Predicted effects of sequence changes in a nanobody against bacterial ribosomal protein uS11

The target is bacterial uS11, a protein of the small ribosomal subunit. The binder is a nanobody of 123 residues, and both chains are numbered sequentially from their first residue. All structures and binding effects described here are computed predictions; none has been measured in a laboratory.

Target sequence: MARRESKRSKIKRTISNGRANIHATFNNTIVTISDPQGNVVVWGSAGSSGFKGSRKSTPFAARKAAEVVIRAAKDLGLRELDVFVKGPGPGREAAIRAIQASGVKVRSISDVTPIPHNGVRPPKKRRV

Starting design: QVQLQESGGGLVQAGDSLRLSCAASGRTISDYSMGWFRQAPGKEREFVAASGDITFYADSVKGRFTISRNNAKNTVYLQMNSLKPEDTAVYYCVAVESEVPSIRSFYTGDGYWGQGTQVTVSS

Backbone model:
């Protein structure tokens, strides 16, 4: 019997404080909710929301992704979070606004886009 | 409903590699949030890795473990390199229903668990 049927159970998790990470590239917007230690709890993207091609790079697709992700996190008890935003993509502001409109307290919003060390690009590799 | 069967566990030495497989049947794995959890003796189950558009790993295994999938075979894999005695546990494959387009989570729906496969790493 056990080999024919997987055991069904639910992993219980409650999260009241968290972090939102928005990664907005030109081709997609990814939204992740994690606990304060950085353990991911809920995630989604404009691409996984059923939008394809140029539609997944739109502000609308990004807003939808953020809305469904934050709602799932609220169902787990989320009340407050810090937002971390990476990348310049067109969904950046739409995802932030969706989180701000969610009823979850946004304690801070930070741009964490990586900056090259010392701001100097490495020399290009030369070919003979 | 989805059925999950893990395989590939065993007894190995520290520093060795193992590859775990999770064969799914009944439903396609694309409909689920797929991942691996583990449970050491006397401890609670802990998250190891998540498969999807983005992969995530527990800090303790990042850089050593790689999750992957083969949709044609309806199978998820966990490649475990540089194994340590602390990795000793029963490893479980999990599938959690994706209720809504666009989201993945192990905590928002019913989970379907395999029976587990034992991994033992001796020093």

In the modelled complex, the starting design relies mostly on its third binding loop, CDR3. Binder Arg104 pairs backbone to backbone with target Trp43 and also lies against its side chain, which binder Ala50, Phe56 and Phe106 contact too. Binder Ser105 hydrogen-bonds through its side chain to the backbone of target Val41. Binder Val100 and Ile103 meet the target helix at Val68 and Val69. At the other end, binder Phe37, Tyr107 and Trp113 touch target Ile11, in a loop rich in lysine and arginine. From CDR2, binder Ile54 reaches target Ile30. Each variant below is compared with the best design so far, which at the outset is this one.

1. The first variant combines three changes: aspartate 53 to tyrosine, glycine 111 to lysine, and tyrosine 112 to arginine. Together they are expected to reduce affinity greatly, so the starting design stays in place. Before the changes, binder Asp53 only grazes target Ser45 and Ser48, Gly111 pairs backbone to backbone with target Ser9, and Tyr112 lies against target Arg8. Afterwards the model finds no reliable placement for the binder. Two new positive charges facing a positively charged loop probably repel it, but the three effects cannot be separated.

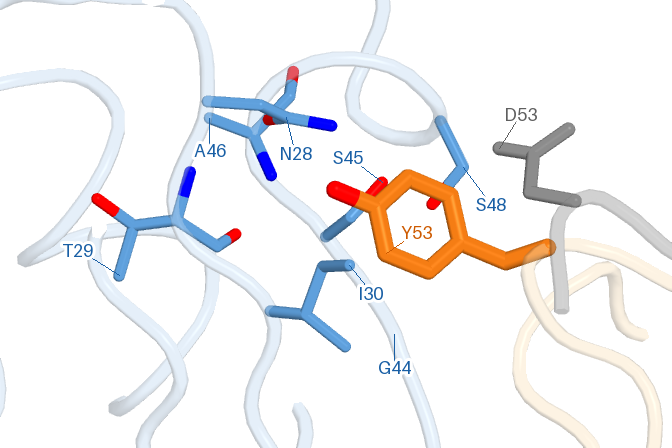
Aspartate 53 to tyrosine, with the old side chain in gray, the new one in orange and target residues including Ser45 and Ser48 in blue, the variant laid onto the earlier design's pose. Only one of the repeated predictions is pictured each time, with dashes for its possible hydrogen bonds; a bond that most other predictions lack is treated as absent in the text.

2. Phenylalanine 106 becomes tyrosine. The variant is a poorer predicted binder, and the change is dropped. In the starting design, binder Phe106 rests against target Trp43; with tyrosine, the modelled pose is no longer dependable. The only chemical difference is an added hydroxyl, so a polar group is probably unwelcome beside this aromatic surface.

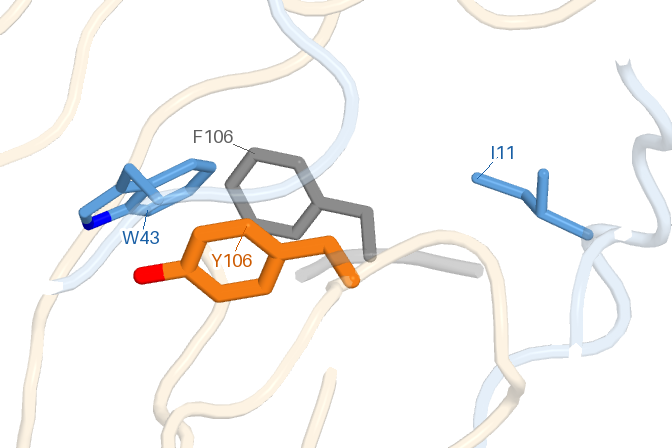
Phenylalanine 106 to tyrosine, with target Ile11 and Trp43.

3. Arginine 104 becomes asparagine. This is predicted to be damaging, and the starting design remains the best so far. Binder Arg104 holds target Trp43 through both its backbone and its side chain, and neither contact can be relied on in the variant. Asparagine is polar but much shorter, and it probably covers less of the tryptophan.

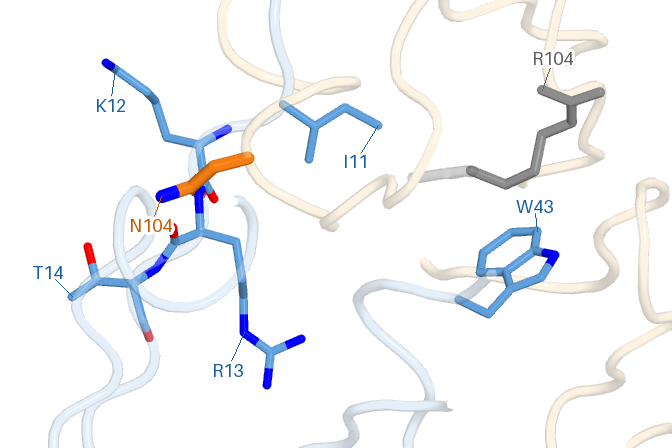
Arginine 104 to asparagine, laid onto the earlier design's pose, with target residues including Arg13 and Trp43.

4. Glycine 111 becomes glutamine. This is a better predicted binder and becomes the best design so far. Glycine's backbone pairing with target Ser9 disappears, but the glutamine side chain contacts target Lys10 and Ile11 and hydrogen-bonds to the backbone of Ile11. The pose shifts, and binder Arg45 now hydrogen-bonds to the backbone of target Ser9, while binder Ser33 and Phe47 reach target Trp43 and Val40. A long, uncharged polar side chain appears to suit this loop, offering contacts that glycine cannot.

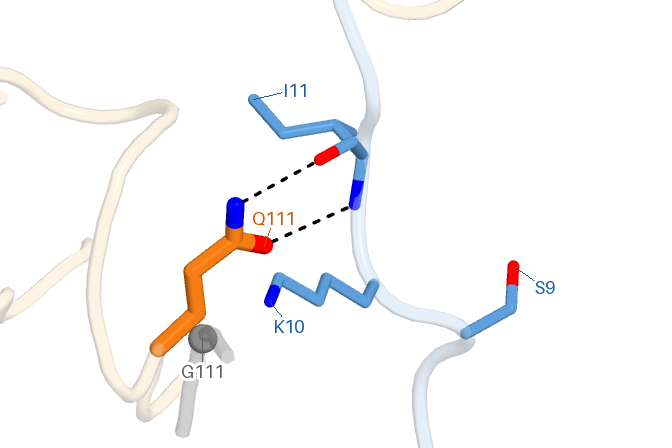
Glycine 111 to glutamine, with target Ser9, Lys10 and Ile11.

5. Serine 105 becomes tryptophan. The change is predicted to be very harmful and is not kept. Binder Ser105 hydrogen-bonds to the backbone of target Val41 and sits against Val42; with tryptophan, no trustworthy pose remains. The far larger side chain probably does not fit where a small one sat.

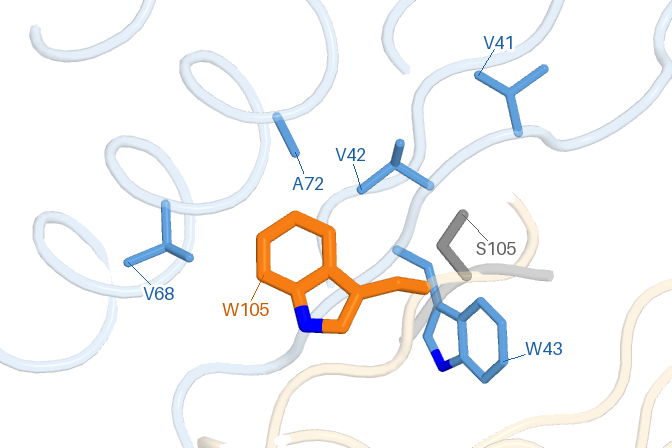
Serine 105 to tryptophan, with target residues including Val41, Val42 and Trp43.

6. Glutamine 111 becomes leucine. Predicted affinity falls steeply, and glutamine is retained. Leucine is similar in size but cannot form the side-chain hydrogen bond to the backbone of target Ile11, and the model loses its grip on the binding pose. Polarity, not just bulk, therefore seems to matter at this position.

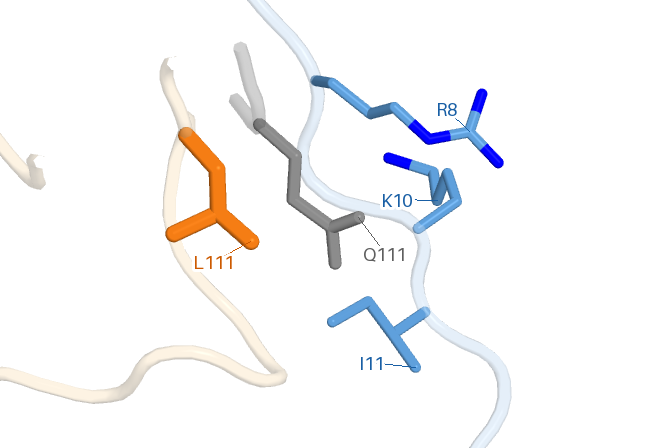
Glutamine 111 to leucine, with target Arg8, Lys10 and Ile11.

7. Tyrosine 107 becomes arginine. A large loss of affinity is expected, and the best design so far is unchanged. Binder Tyr107 lies against target Ile11, Arg13 and Val41, contacts that cannot be placed with confidence in the variant. Arginine brings a positive charge close to target Arg13, so repulsion is a likely contributor.

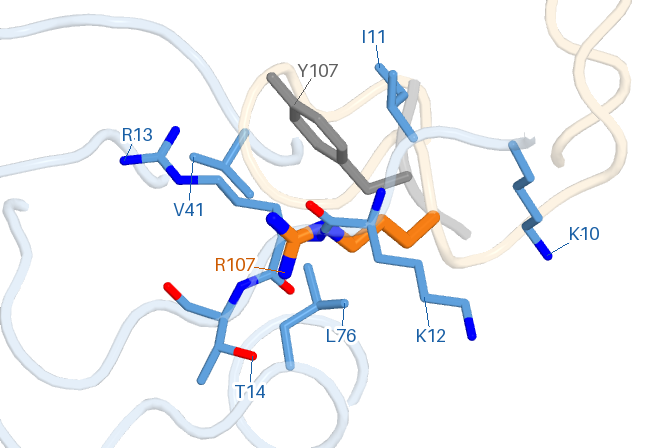
Tyrosine 107 to arginine, laid onto the earlier design's pose, with target residues including Ile11, Arg13 and Val41.

8. Isoleucine 54 becomes proline. The change is predicted to be advantageous and is carried forward alongside glutamine 111. Proline keeps the contact with target Ile30. Elsewhere, binder Ile103 gains target Val42 and Val69 but gives up Ala72, and binder Ser33 leaves Trp43. These exchanges do not clearly explain the gain; proline's rigidity may help hold the CDR2 loop in shape.

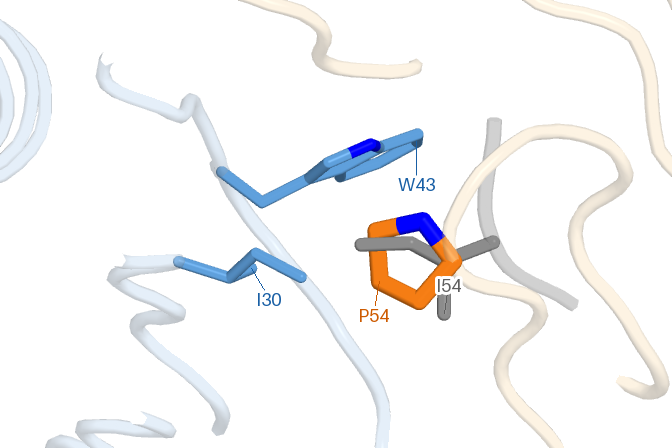
Isoleucine 54 to proline, with target Ile30 and Trp43.

9. Three changes arrive together: phenylalanine 56 to leucine, valine 100 to glutamine, and arginine 104 to isoleucine. The combination is predicted to be severely damaging and is set aside. Leucine 56 keeps target Trp43 but loses Thr32 and Val40. Residue 100 grazes target Val68 before and after, and residue 104 keeps its listed contacts with Trp43. The pose also shifts, costing binder Phe37 and Arg45 their contacts with target Ile11, and Arg45 its hydrogen bond to Ser9. Leucine's smaller, non-aromatic side chain may cover this patch less well, but the share of each change is unresolved.

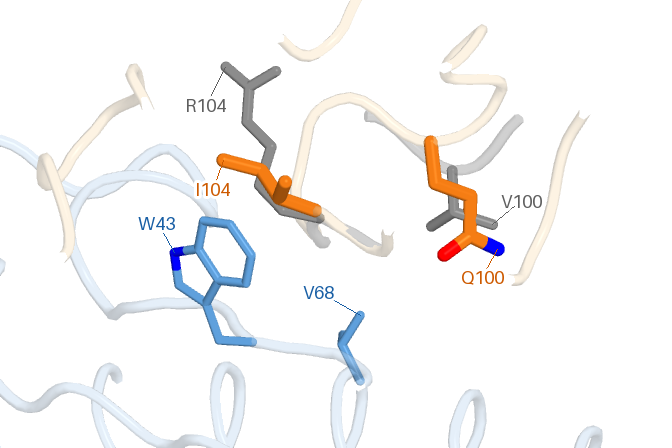
Arginine 104 to isoleucine and valine 100 to glutamine, with target Trp43 and Val68.

10. Alanine 50 becomes glycine, proline 54 becomes phenylalanine, and phenylalanine 56 becomes leucine. This is a far poorer predicted binder, and none of the three is kept. Glycine 50 loses its hold on target Trp43, and leucine 56 again loses Thr32 and Val40. Phenylalanine 54, by contrast, adds Trp43, Gly44 and Ser45 to its Ile30 contact, yet this does not rescue the design. Lost nonpolar surface at 50 and 56 may contribute, though the changes are not isolated.

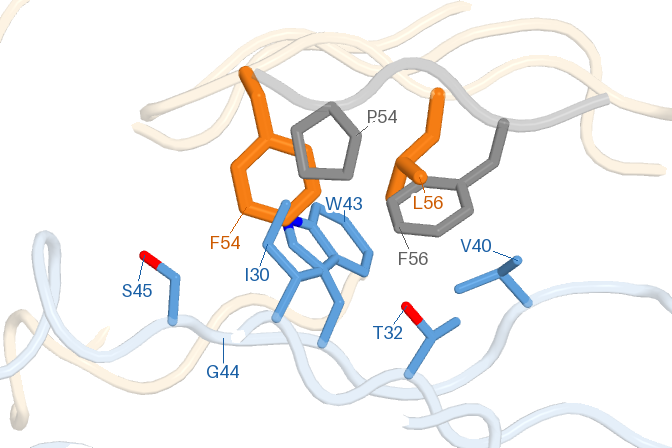
Phenylalanine 56 to leucine and proline 54 to phenylalanine, with target residues including Ile30, Thr32 and Trp43.

11. Isoleucine 103 becomes leucine. Predicted affinity is essentially unchanged, so the best design so far stands. Leucine still covers target Val68 and Val69, exchanging Val42 for Ala72. A salt bridge between binder Asp110 and target Lys10 also disappears, without a visible penalty. The two side chains are equally nonpolar and similar in size, which fits the neutral result.

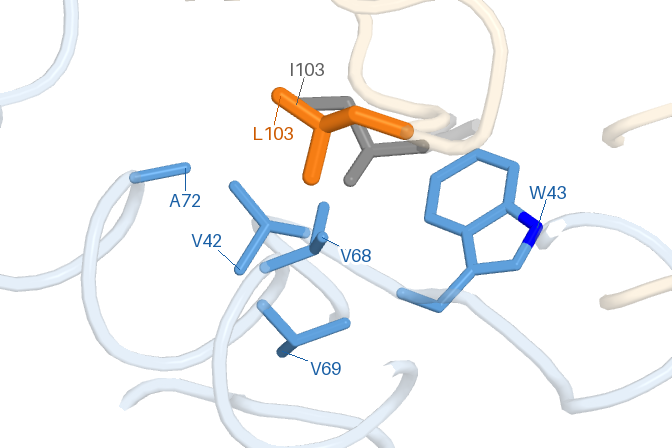
Isoleucine 103 to leucine, with target residues including Val68, Val69 and Ala72.

12. Arginine 104 becomes isoleucine, this time alone. The change is predicted to be very harmful by itself, and arginine stays. The backbone pairing and side-chain contact with target Trp43 both persist, while binder Phe47 loses target Asn39 and Ile103 loses Val42. These modest losses do not fully explain so large a drop; the missing polar character of arginine may be part of it.

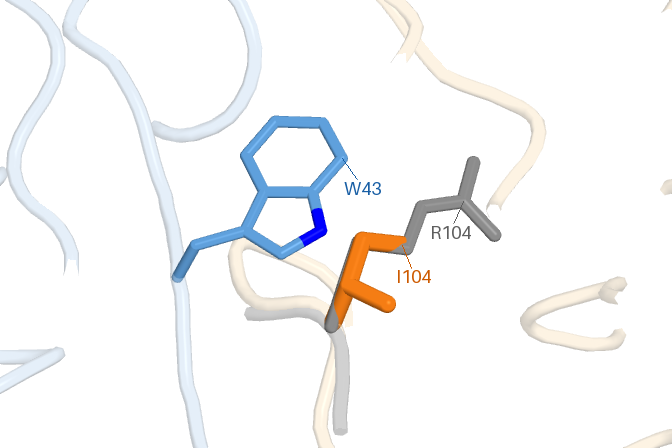
Arginine 104 to isoleucine, with target Trp43.

13. Arginine 104 becomes histidine. This is predicted to be tolerated, with no real gain or loss, and arginine is kept. Histidine preserves both contacts with target Trp43, and the Asp110 salt bridge to target Lys10 is again lost at no evident cost. Histidine is polar and bulkier than asparagine, which may be why it does better than either isoleucine or asparagine here.

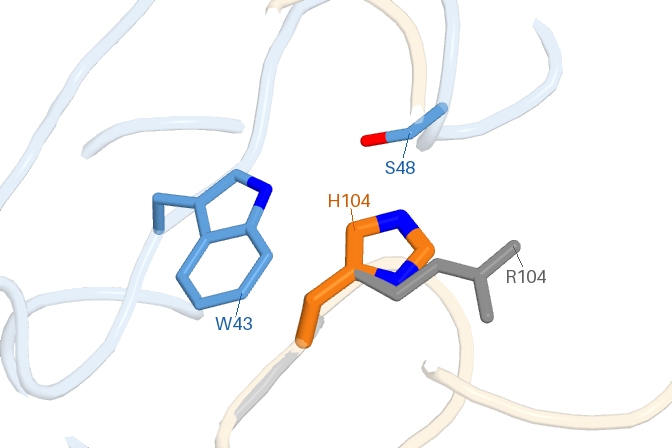
Arginine 104 to histidine, with target Trp43 and Ser48.

14. Proline 54 becomes isoleucine, tyrosine 107 becomes tryptophan, and glutamine 111 becomes valine. Together they are expected to reduce affinity greatly, and the best design so far is retained. No reliable pose emerges, so the contacts at target Ile30, Ile11, Arg13 and Val41 are all in doubt. Valine, like leucine before it, cannot supply glutamine's side-chain hydrogen bond, but the blame cannot be divided among the three.

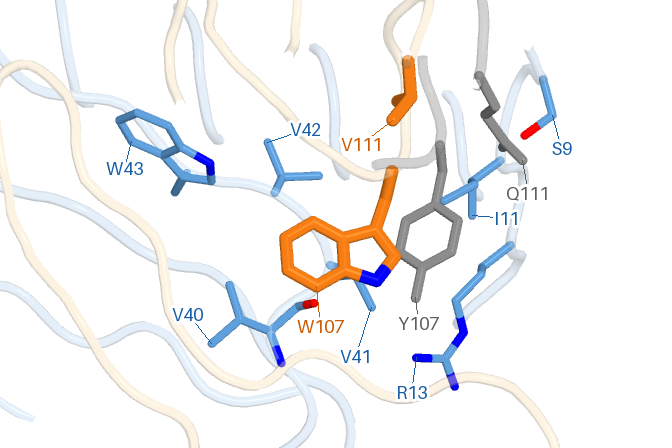
Tyrosine 107 to tryptophan and glutamine 111 to valine, with target residues including Ile11, Arg13 and Trp43.

15. Proline 54 becomes threonine, aspartate 59 becomes asparagine, and isoleucine 103 becomes aspartate. The result is a much poorer predicted binder, and all three are dropped. Threonine 54 still touches target Ile30, and asparagine 59 gains hydrogen bonds to target Gln37 and Asn39. Aspartate 103, however, loses target Val42, Val68 and Val69, and the pose shifts. A negative charge suits this nonpolar patch poorly and is the likeliest cause, though not an isolated one.

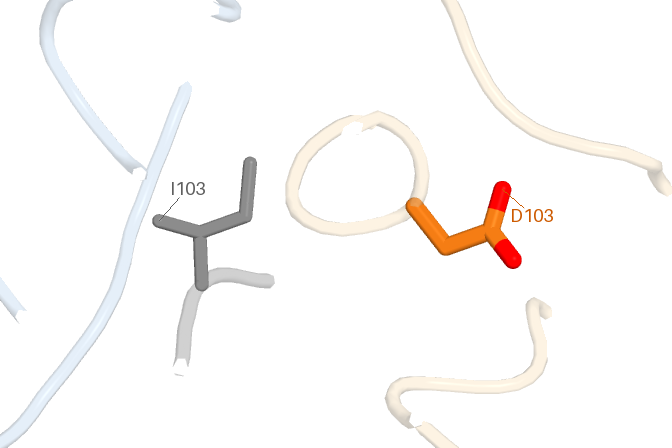
Isoleucine 103 to aspartate, the old binder laid onto the new pose, with no target residue close enough to be drawn.

16. Phenylalanine 56 becomes tyrosine, tyrosine 57 becomes phenylalanine, and isoleucine 103 becomes leucine. The trio is predicted to be helpful and becomes the best design so far. Tyrosine 56 keeps target Thr32, Val40 and Trp43 and adds a hydrogen bond to Thr32. Residue 57 has little contact with the target either way, and leucine 103 alone was neutral. The new hydrogen bond is thus the most visible candidate for the gain, but neither change in CDR2 is tested by itself.

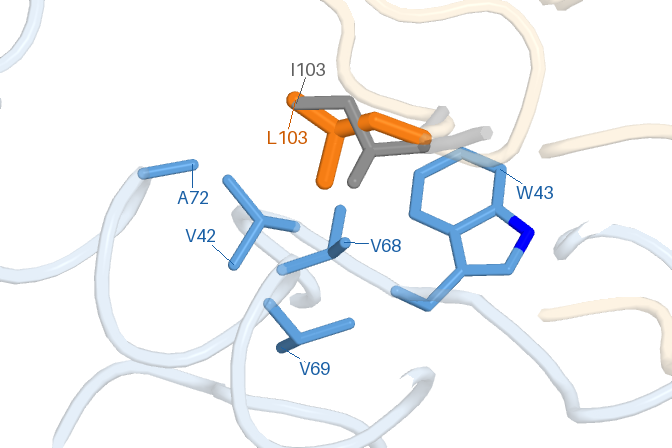
Isoleucine 103 to leucine, with target residues including Val68, Val69 and Ala72.

17. Threonine 108 becomes tyrosine. Predicted affinity stays about level, and threonine is kept. Tyrosine adds contacts with target Ala72 and Asp75 to the existing one with Leu76, plus a hydrogen bond to Asp75, while binder Tyr107 lets go of Leu76. More contacts here bring no predicted benefit, and the contacts do not show why.

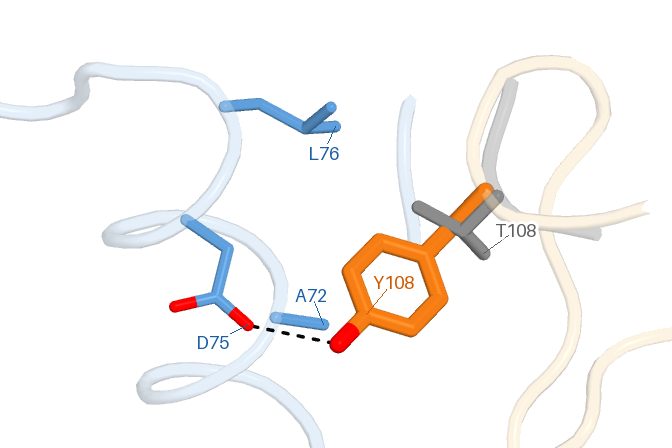
Threonine 108 to tyrosine, with target Ala72, Asp75 and Leu76.

18. Proline 101 becomes alanine. The change is predicted to be severely damaging, and proline stays. Binder Pro101 has only a marginal contact with target Ser48, so its loss hardly accounts for the result. Proline is more rigid than alanine, and it may matter by holding CDR3 in shape.

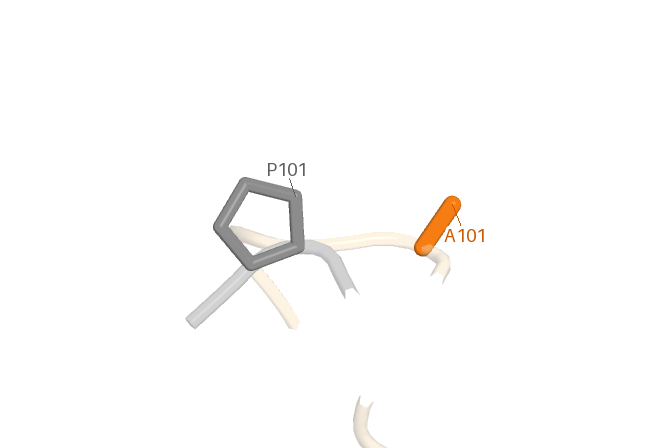
Proline 101 to alanine, with no target residue close enough to be drawn.

The best design overall is the one from variant 16, carrying proline 54, tyrosine 56, phenylalanine 57, leucine 103 and glutamine 111. It is predicted to bind far better than the starting design, with a confident modelled interface.

Best design: QVQLQESGGGLVQAGDSLRLSCAASGRTISDYSMGWFRQAPGKEREFVAASGDPTYFADSVKGRFTISRNNAKNTVYLQMNSLKPEDTAVYYCVAVESEVPSLRSFYTGDQYWGQGTQVTVSS

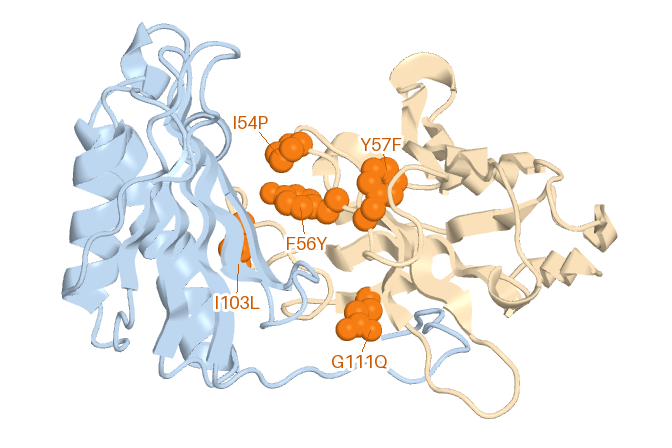
The whole final complex, with the target in pale blue, the binder in pale orange and the side chains that differ from the start as orange spheres.

What the predictions favor against this target is a binder built around target Trp43. Position 106 calls for phenylalanine rather than tyrosine, and position 104 for arginine or histidine rather than asparagine or isoleucine. At 56 an aromatic side chain is favored, with tyrosine able to hydrogen-bond to target Thr32; leucine appears only in failing combinations. Position 105 suits a small serine, not tryptophan.

Against the helix at target Val68 and Val69, position 103 accepts isoleucine or leucine, while aspartate looks unsuitable, though it was tried only alongside other changes. Near target Ile11, position 111 favors glutamine, which outperforms glycine and leucine. Position 107 favors tyrosine over arginine, and added positive charge near this basic loop is best avoided. Proline is favored at 54 over isoleucine and at 101 over alanine, even though contacts alone do not explain either preference. Finally, extra contacts are no guarantee of a gain, as position 108 shows, and the salt bridge from binder Asp110 to target Lys10 appears dispensable.